Reading a nanobody interface on a thioredoxin-like fold domain, edit by edit

The target is a thioredoxin-like fold domain from an unclassified member of the Chloroflexota, a group of bacteria. Its sequence is: MGGLTVGAVRATGGPFRVELFTHPVCQGCREATAALTRLARAGEIELVQWSLAVRSGRARAEETGVTSVPSVVVGAAMRELATRESLEAFLAELRSGALGA

The binder is a nanobody, a single antibody domain that meets its target mainly through three loops, CDR1, CDR2 and CDR3. The starting design is: QVQLQESGGGLVQAGGSLRLSCAASGRVSGIVTMGWYRQAPGKERELVATILSDGRIEYADSVRGRFTIARDNAKNTVYLQMNSLNPEDTAVYYCNALLLIPGLRSIKLYWGQGTQVTVSS

The two are predicted to dock like this:
């Protein structure tokens, strides 16, 4: 019964589209990637990954105002996931559907 | 507190050369990339050159063959040697770095304040 609300379609349709920003040498990026990939494989989010190791990822980070990794963008909302606590807080926001702006 | 300090800008005649420097200061636990961007009046900021974490170098097409980027690891400093300058190279040049944050599991982007390069005919 856990996760009954996880993966639920938003009122406007479809799961959240999450843009994750990472870099290969970043330890916290591996944890964020593992957690979000698990949700995407379960159909609970749509995940798009951007690496700052390549030009296109750096360009997207500039467009969205991302200045650190790991970070996520969901619509207008941006969250820095620098700590395990911040990652867990973001996962809780996804489950509750309480993502602001 | 981490800061990037640019130097070496100025006025030079077309065909001339300048060498820009950017030093990272403060508590830096690791440097992932360092490089240079520029912004001319009325234009968007564009990449000029960067050294990536694996040592690969990226140049903008407009500067390839004329500009050379190099890094002095002992001084946490990156240099941009600019040869065969033309008036279209006139811009504010910004140092840019991705740095590992001490005690954190993250990487953060830093910018310098910029140095003016003006190329006259």
């Amino acid at each position: 019964m856990g996760g009954l609300t996880v993966g639920a379609v938003r009122a406007t349709g479809g799961p959240f589209r999450v843009e994750l920003f990472t870099h290969p040498v970043c330890q916290g990026c591996r944890e964020a990637t593992a957690a979000l990939t698990r949700l995407a494989r379960a159909g609970e989010i749509e995940l798009v990954q951007w690496s700052l190791a390549v030009r296109s990822g750096r360009a997207r980070a500039e467009e969205t105002g991302v200045t650190s990794v790991p970070s996520v963008v969901v619509g207008a909302a941006m969250r820095e996931l620098a700590t395990r606590e911040s990652l867990e807080a973001f996962l809780a926001e996804l489950r509750s559907g309480a993502l602001g702006a | 507190q981490v800061q990037l300090q640019e130097s070496g800008g100025g006025l030079v005649q077309a065909g001339g050369s300048l060498r820009l420097s950017c030093a990272a200061s403060g508590r830096v636990s690791g440097i992932v990339t360092m490089g240079w961007y520029r912004q001319a009046p009325g234009k968007e900021r564009e990449l000029v050159a960067t050294i990536l974490s694996d040592g690969r170098i990226e140049y903008a097409d407009s500067v390839r063959g004329r500009f050379t980027i190099a890094r002095d690891n002992a001084k946490n400093t990156v240099y941009l040697q600019m040869n065969s300058l033309n008036p279209e190279d006139t811009a504010v040049y910004y140092c840019n770095a991705l740095l590992l944050i001490p005690g954190l599991r993250s990487i953060k982007l830093y910018w310098g304040q910029g140095t003016q390069v003006t190329v006259s005919s």

Residues are numbered sequentially along each chain, not by an antibody scheme. The structures and the changes in binding described here are a computational model's predictions; none was observed in an experiment.

The site on the target combines several kinds of surface. H23, V25 and C26 lie in one loop, with Q27, G28, C29 and E31 in the helix that follows. A second loop, V66 to P70, is largely nonpolar. Near L52 and A53, a helix presents the positive charges of R55 and R58, with E62 further along. A82 and T83 sit in a third loop, beside R84.

In the starting model, CDR3 does most of the work. The binder's I107 packs against the target's H23, C26 and V69, L98 covers L52, and L109 lies on T67. R105 pairs its charge with E31, S106 rests on A82 and K108 on S68. In CDR2, E58 forms salt bridges with R55 and R58; in CDR1, V32 packs on H23 and V25. Each mutant below is compared with the incumbent, the best design so far by the model, and its edits are kept only if it replaces that incumbent.

The first mutant carries R56→Q in CDR2, with L98→I and R105→H in CDR3. R56 only grazes the target's A53, while L98 packs on L52. R105 bonds to E31 through its charge, to the backbone of A82 through its side chain, and to G28 backbone to backbone. The mutant is predicted to be severely damaging to binding, and the model no longer settles on a placement for it. Histidine is smaller than arginine and carries its charge less reliably, so a weaker partnership with E31 is a plausible cause, but the three edits cannot be separated. The incumbent stays.

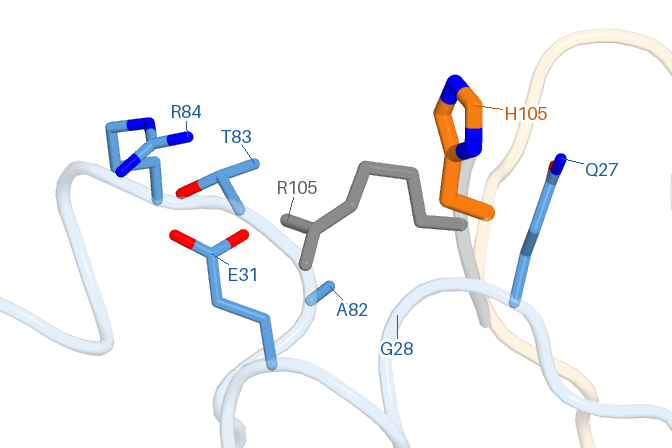
The edit R105→H, with the old side chain in gray, the new one in orange and the target's Q27, G28, E31, A82, T83 and R84 in blue. Here and below, any dashes link polar atoms that lie close in one sampled model; some don't hold up in repeat predictions, and the text doesn't count them.

Next come L52→V in CDR2 and S106→D and L109→W in CDR3. L52 lightly touches the target's A53 and R58, S106 packs on A82, and L109 packs on T67 while sharing a backbone hydrogen bond with it. This mutant is a far poorer predicted binder, again without a dependable pose. A new charge against A82 or a much bulkier side chain at T67 might be to blame; the result does not say which. Nothing is carried forward.

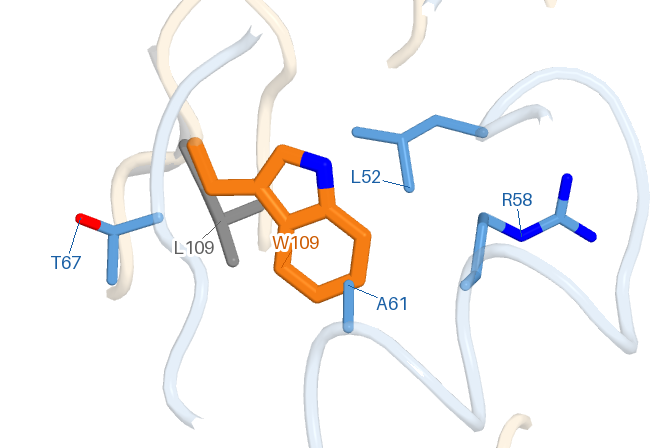
The edit L109→W beside the target's L52, R58, A61 and T67.

A single edit follows, I107→Y. The isoleucine packs among the target's H23, C26 and V69, and its backbone bonds to that of V69. By the model, the mutant is much less likely to bind, and no trustworthy pose remains. With only one edit, the loss belongs to this position. Tyrosine is larger and brings a polar hydroxyl, so it probably suits this mostly nonpolar spot poorly. I107 remains.

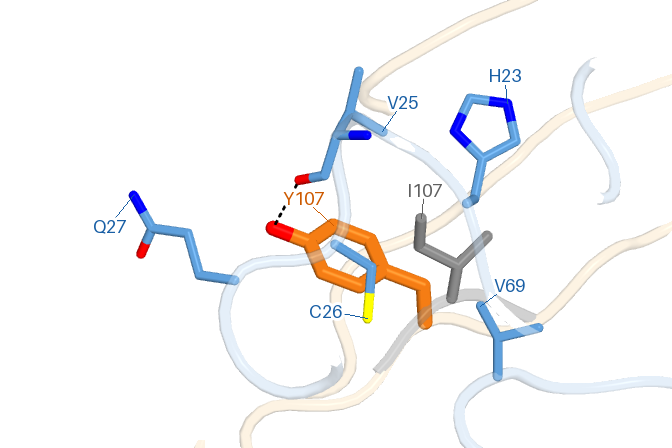
The edit I107→Y, with the target's H23, V25, C26, Q27 and V69.

In CDR1, G30→L replaces a residue that has no steady contact with the target. The edit is predicted to be tolerated, with binding about level with the incumbent's. The new leucine packs on the target's V25, but V32 loses its own packing there, so one nonpolar contact seems to have been traded for another. The incumbent is unchanged.

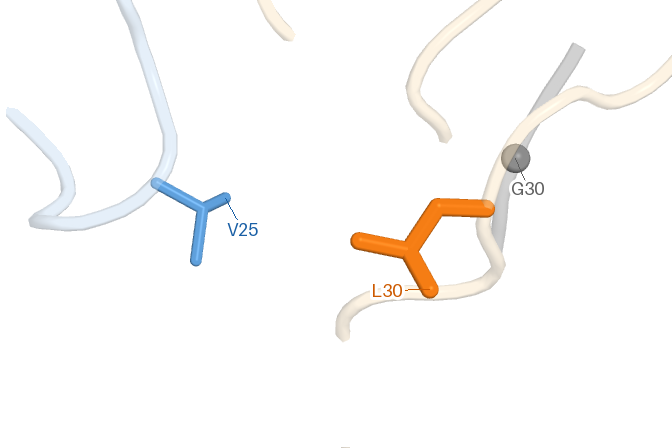
The edit G30→L next to the target's V25.

Three CDR1 edits are then made together: G30→S, V32→P and T33→I. Of the old residues, only V32 has steady contacts, with the target's H23 and V25. Predicted binding is essentially unaltered. P32 keeps H23 but gives up V25, S30 merely brushes V25, and I33 gains packing on L52 and R58. The gains and losses may simply offset each other. None of the three edits is kept.

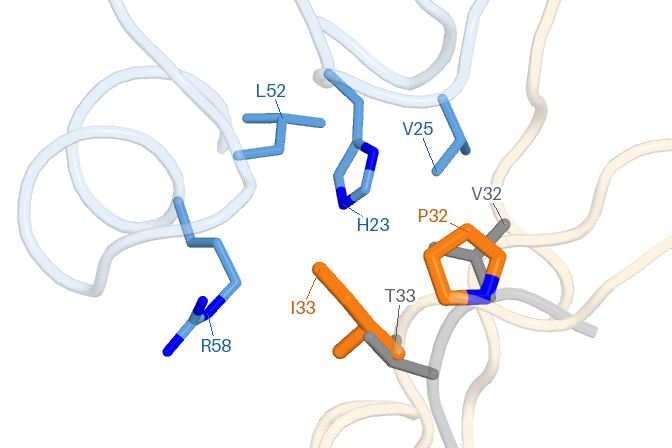
The edits V32→P and T33→I around the target's H23, V25, L52 and R58.

Another CDR1 mutant pairs G30→L with V32→P, again replacing a glycine without steady contacts and a valine on H23 and V25. The model ranks it about equal to the incumbent, which stays. L30 packs on the target's V25, and P32 still reaches both H23 and V25. Proline is nonpolar like valine, which may be why the swap costs little.

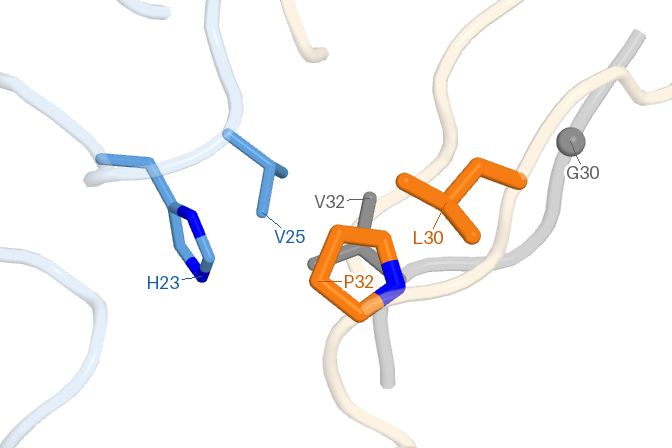
The edits G30→L and V32→P, with the target's H23 and V25.

The next mutant joins T50→I in CDR2, where the threonine lightly touches the target's R58, to S106→Y in CDR3, where the serine packs on A82. It is predicted to neither boost nor diminish binding noticeably. I50 touches R58 as lightly as before, while Y106 covers S68 as well as A82. The binder's R45 also gains a salt bridge with the target's E62. Why these additions bring no predicted benefit is not evident from the contacts. The incumbent holds.

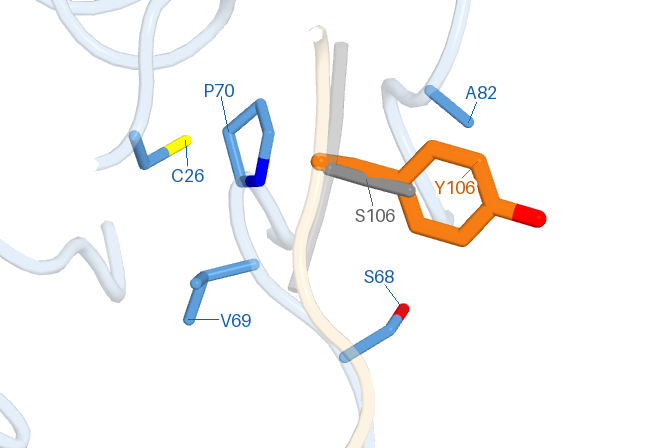
The edit S106→Y near the target's C26, S68, V69, P70 and A82.

L52→F and S53→I in CDR2 are now combined with L98→V in CDR3. L52 has slight contact with the target's A53 and R58, S53 with H23, and L98 packs on L52. Predicted binding collapses, and the model offers no reliable pose. Valine is smaller than leucine and may cover the target's L52 less well, though either CDR2 edit could share the blame. All three are dropped.

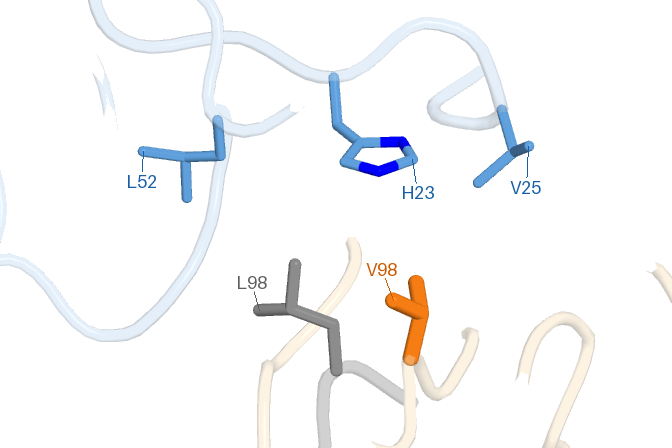
The edit L98→V, with the target's H23, V25 and L52.

T33→I, E58→D and I101→E come next, one in each loop. T33 and I101 have no steady target contact; E58 forms salt bridges with the target's R55 and R58. The mutant is predicted to be advantageous and becomes the incumbent, so all three edits are carried forward. I33 packs on R58, D58 keeps its negative charge paired with R55, and E101 still touches nothing steadily. V32 loses V25. These modest changes do not explain the gain or show which edit supplies it.

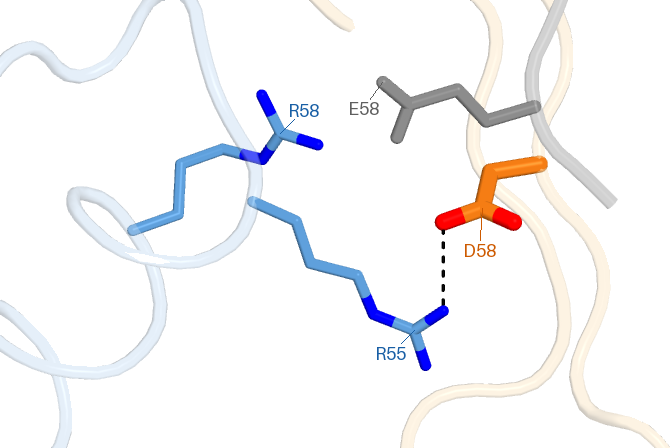
The edit E58→D, facing the target's R55 and R58.

On this new background, R105→S and L109→F change two CDR3 positions. R105 has its salt bridge with E31 and its bond to the backbone of A82, with the like charge of R84 nearby; L109 packs on T67. The mutant is a poorer predicted binder. S105 keeps only the backbone bond with G28. F109 spreads over L52, A61 and V66 through V69, and retains its backbone bond with T67. The likeliest reading is that this wider packing does not repay the loss of arginine's charge. The incumbent stands.

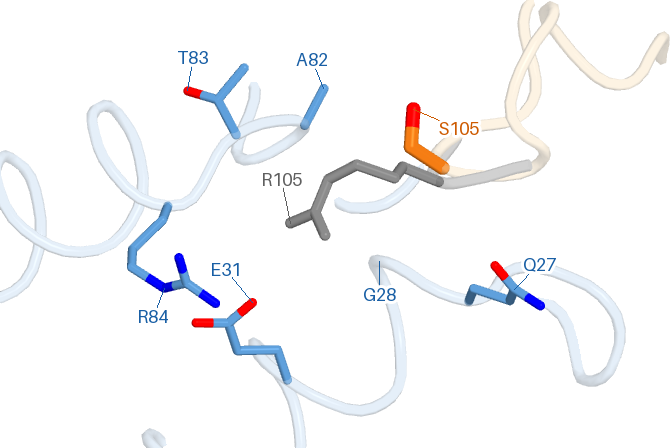
The edit R105→S beside the target's Q27, G28, E31, A82, T83 and R84.

D58→Q and I107→N are tried together. D58 forms a salt bridge with the target's R55, and I107 packs on H23, C26 and V69. The pair is predicted to diminish binding drastically, with no pose the model trusts. Asparagine is polar where the surroundings are mostly nonpolar, and glutamine lacks aspartate's charge, so both edits are suspects. Neither is kept.

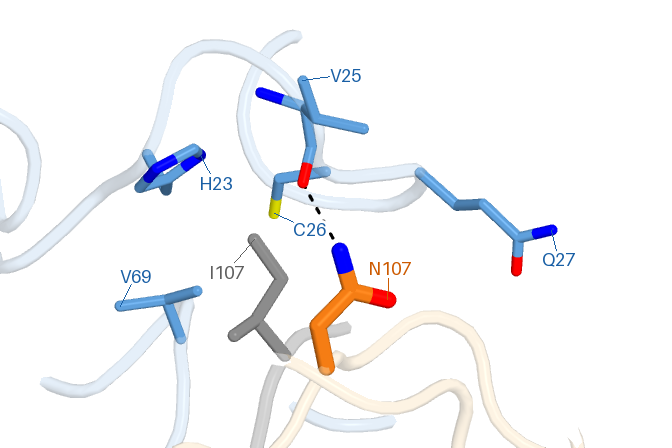
The edit I107→N among the target's H23, V25, C26, Q27 and V69.

I33→Q alters the isoleucine that packs on the target's R58. By the model, this mutant is about as likely to bind as the incumbent. Q33 forms hydrogen bonds to H23 and to the backbone of L52, and V32 regains V25. Polar contacts seem able to stand in for nonpolar packing here. I33 stays in place.

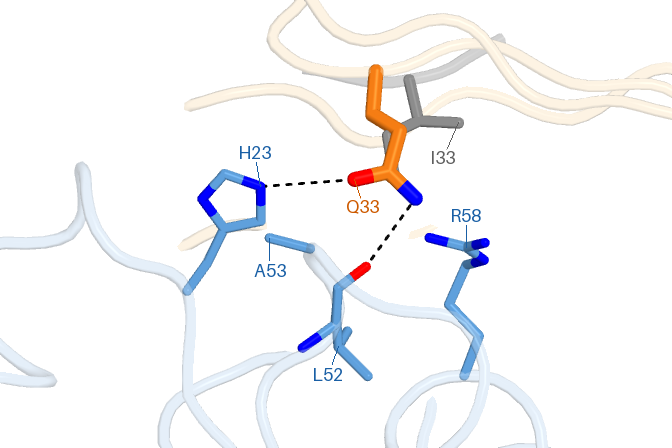
The edit I33→Q, with the target's H23, L52, A53 and R58.

The following mutant has L100→P, S106→Q and I107→L, all in CDR3. L100 only skims the target's V25, S106 packs on A82, and I107 holds its place on H23, C26 and V69. Predicted binding stays level. L107 reproduces every contact of I107, as might be expected of a nonpolar side chain of similar size. Q106 remains on A82, while P100 makes no steady contact. Elsewhere, R105 loses its bond to the backbone of A82. The incumbent is retained.

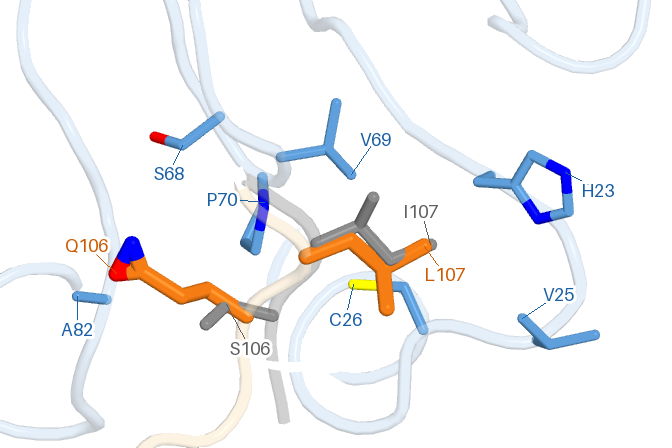
The edits I107→L and S106→Q near the target's H23, V25, C26, S68, V69, P70 and A82.

G30→L and V32→P return, now alongside I33, D58 and E101. G30 still lacks steady contact, and V32 packs on the target's H23. This time the pair is a better predicted binder, and both edits enter the incumbent. L30 lightly touches V25, P32 stays on H23, and the binder's Y37 now packs on E62. Such small shifts do not account for why the pair helps here but not on the starting background.

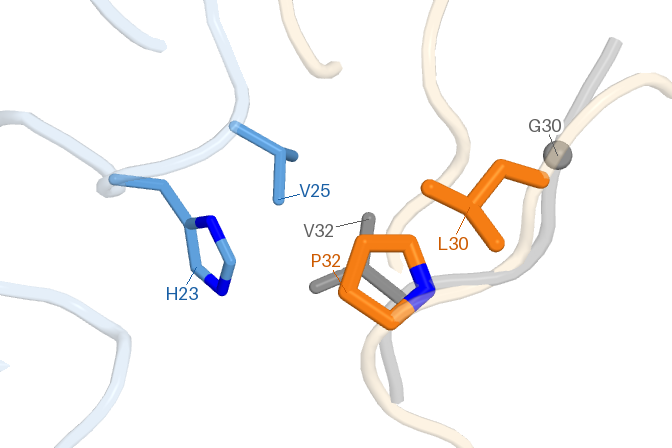
The edits G30→L and V32→P on the later background, with the target's H23 and V25.

L98→W is made alone. The leucine packs on the target's L52. The edit is predicted to boost binding strongly, and it is carried forward. W98 still covers L52 and also reaches T67 and S68. T50 now packs on R58, and R56 forms a hydrogen bond to the backbone of A53, though K108 loses S68. Tryptophan's large aromatic surface probably lets it cover more of this patch than leucine can.

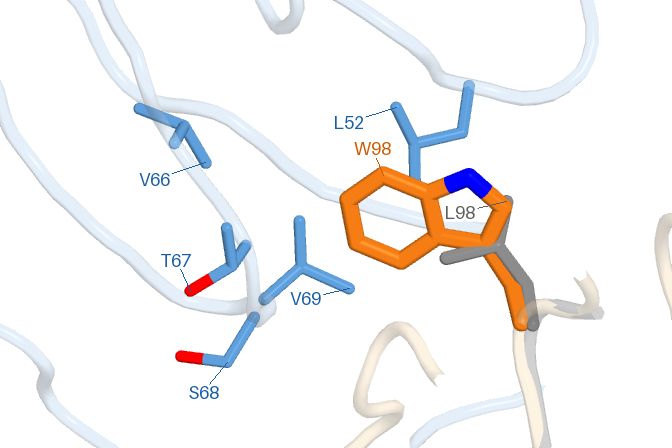
The edit L98→W beside the target's L52, V66, T67, S68 and V69.

P32→M and D58→K are then paired. P32 packs on the target's H23, and D58 now has its salt bridge with R58. The mutant is less likely to bind, by the model. M32 packs on V25 instead of H23, while K58 lies against R55, positive beside positive. That repulsion is a reasonable explanation, although the methionine may contribute. P32 and D58 stay.

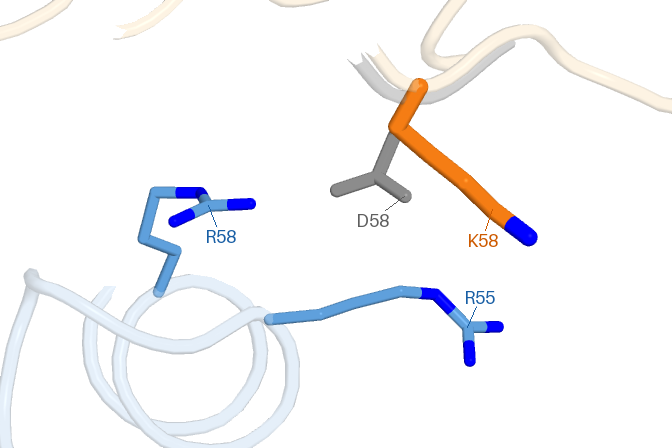
The edit D58→K, with the target's R55 and R58.

Another CDR3 mutant combines W98→I, L104→I and R105→V. W98 packs on the target's L52, T67 and S68; L104 packs on Q27 and bonds to it backbone to backbone; R105 has its salt bridge with E31 and its bonds to G28 and A82. Together the edits are predicted to be highly damaging, and no credible pose survives. Losing both a broad aromatic surface and a positive charge is a likely cause, but the shares are unknown.

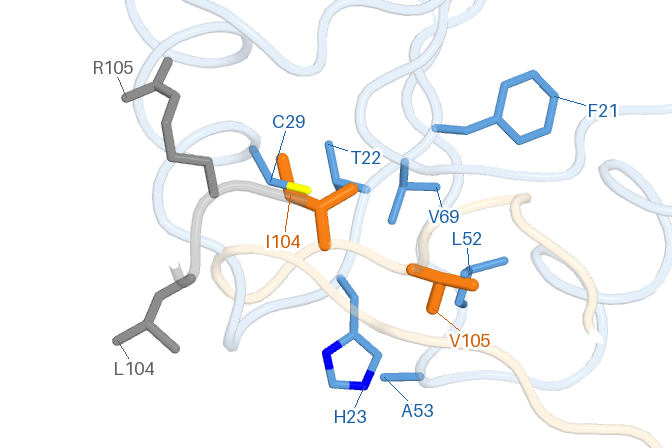
The edits R105→V and L104→I, with the mutant laid onto the earlier design's pose and the target's F21, T22, H23, C29, L52, A53 and V69 shown.

The incumbent therefore remains the best design overall. It differs from the start by G30→L, V32→P, T33→I, E58→D, L98→W and I101→E, and is predicted to bind far better, with a confident modelled interface. Its sequence is: QVQLQESGGGLVQAGGSLRLSCAASGRVSLIPIMGWYRQAPGKERELVATILSDGRIDYADSVRGRFTIARDNAKNTVYLQMNSLNPEDTAVYYCNAWLLEPGLRSIKLYWGQGTQVTVSS

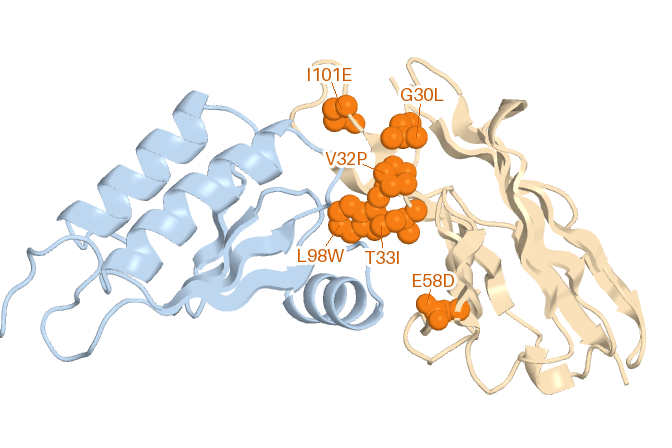
The whole final complex, with the target in pale blue, the binder in pale orange and the side chains that differ from the start as orange spheres.

For this target, the predictions favor a CDR3 that carries most of the interface. Position 98 wants a broad nonpolar side chain over the target's L52, T67 and S68: tryptophan is clearly favored over leucine, while isoleucine and valine appear only in mutants that fare much worse, always with other edits. Position 107 wants a medium-sized nonpolar residue among H23, C26 and V69. Isoleucine serves, leucine is tolerated in a combination, tyrosine alone is damaging, and asparagine occurs in a failing pair.

Position 105 appears to want arginine, for E31 and the backbone of A82. Histidine, serine and valine all occur in poorer mutants, though never alone. Position 58 seems to want a negative charge facing R55 and R58; glutamine and lysine there both accompany losses. Leucine at 109 is the safer choice, since phenylalanine and tryptophan appear only in poorer combinations.

Other positions look more forgiving. Position 106 accepts serine, tyrosine or glutamine, though aspartate appears in a failing set. At 33, isoleucine and glutamine are about equal, and the benefit of leucine at 30 with proline at 32 depends on the background. What the predictions advise against is putting polar or oversized groups at 107, shrinking the side chain at 98, giving up the positive charge at 105, or placing a positive charge at 58.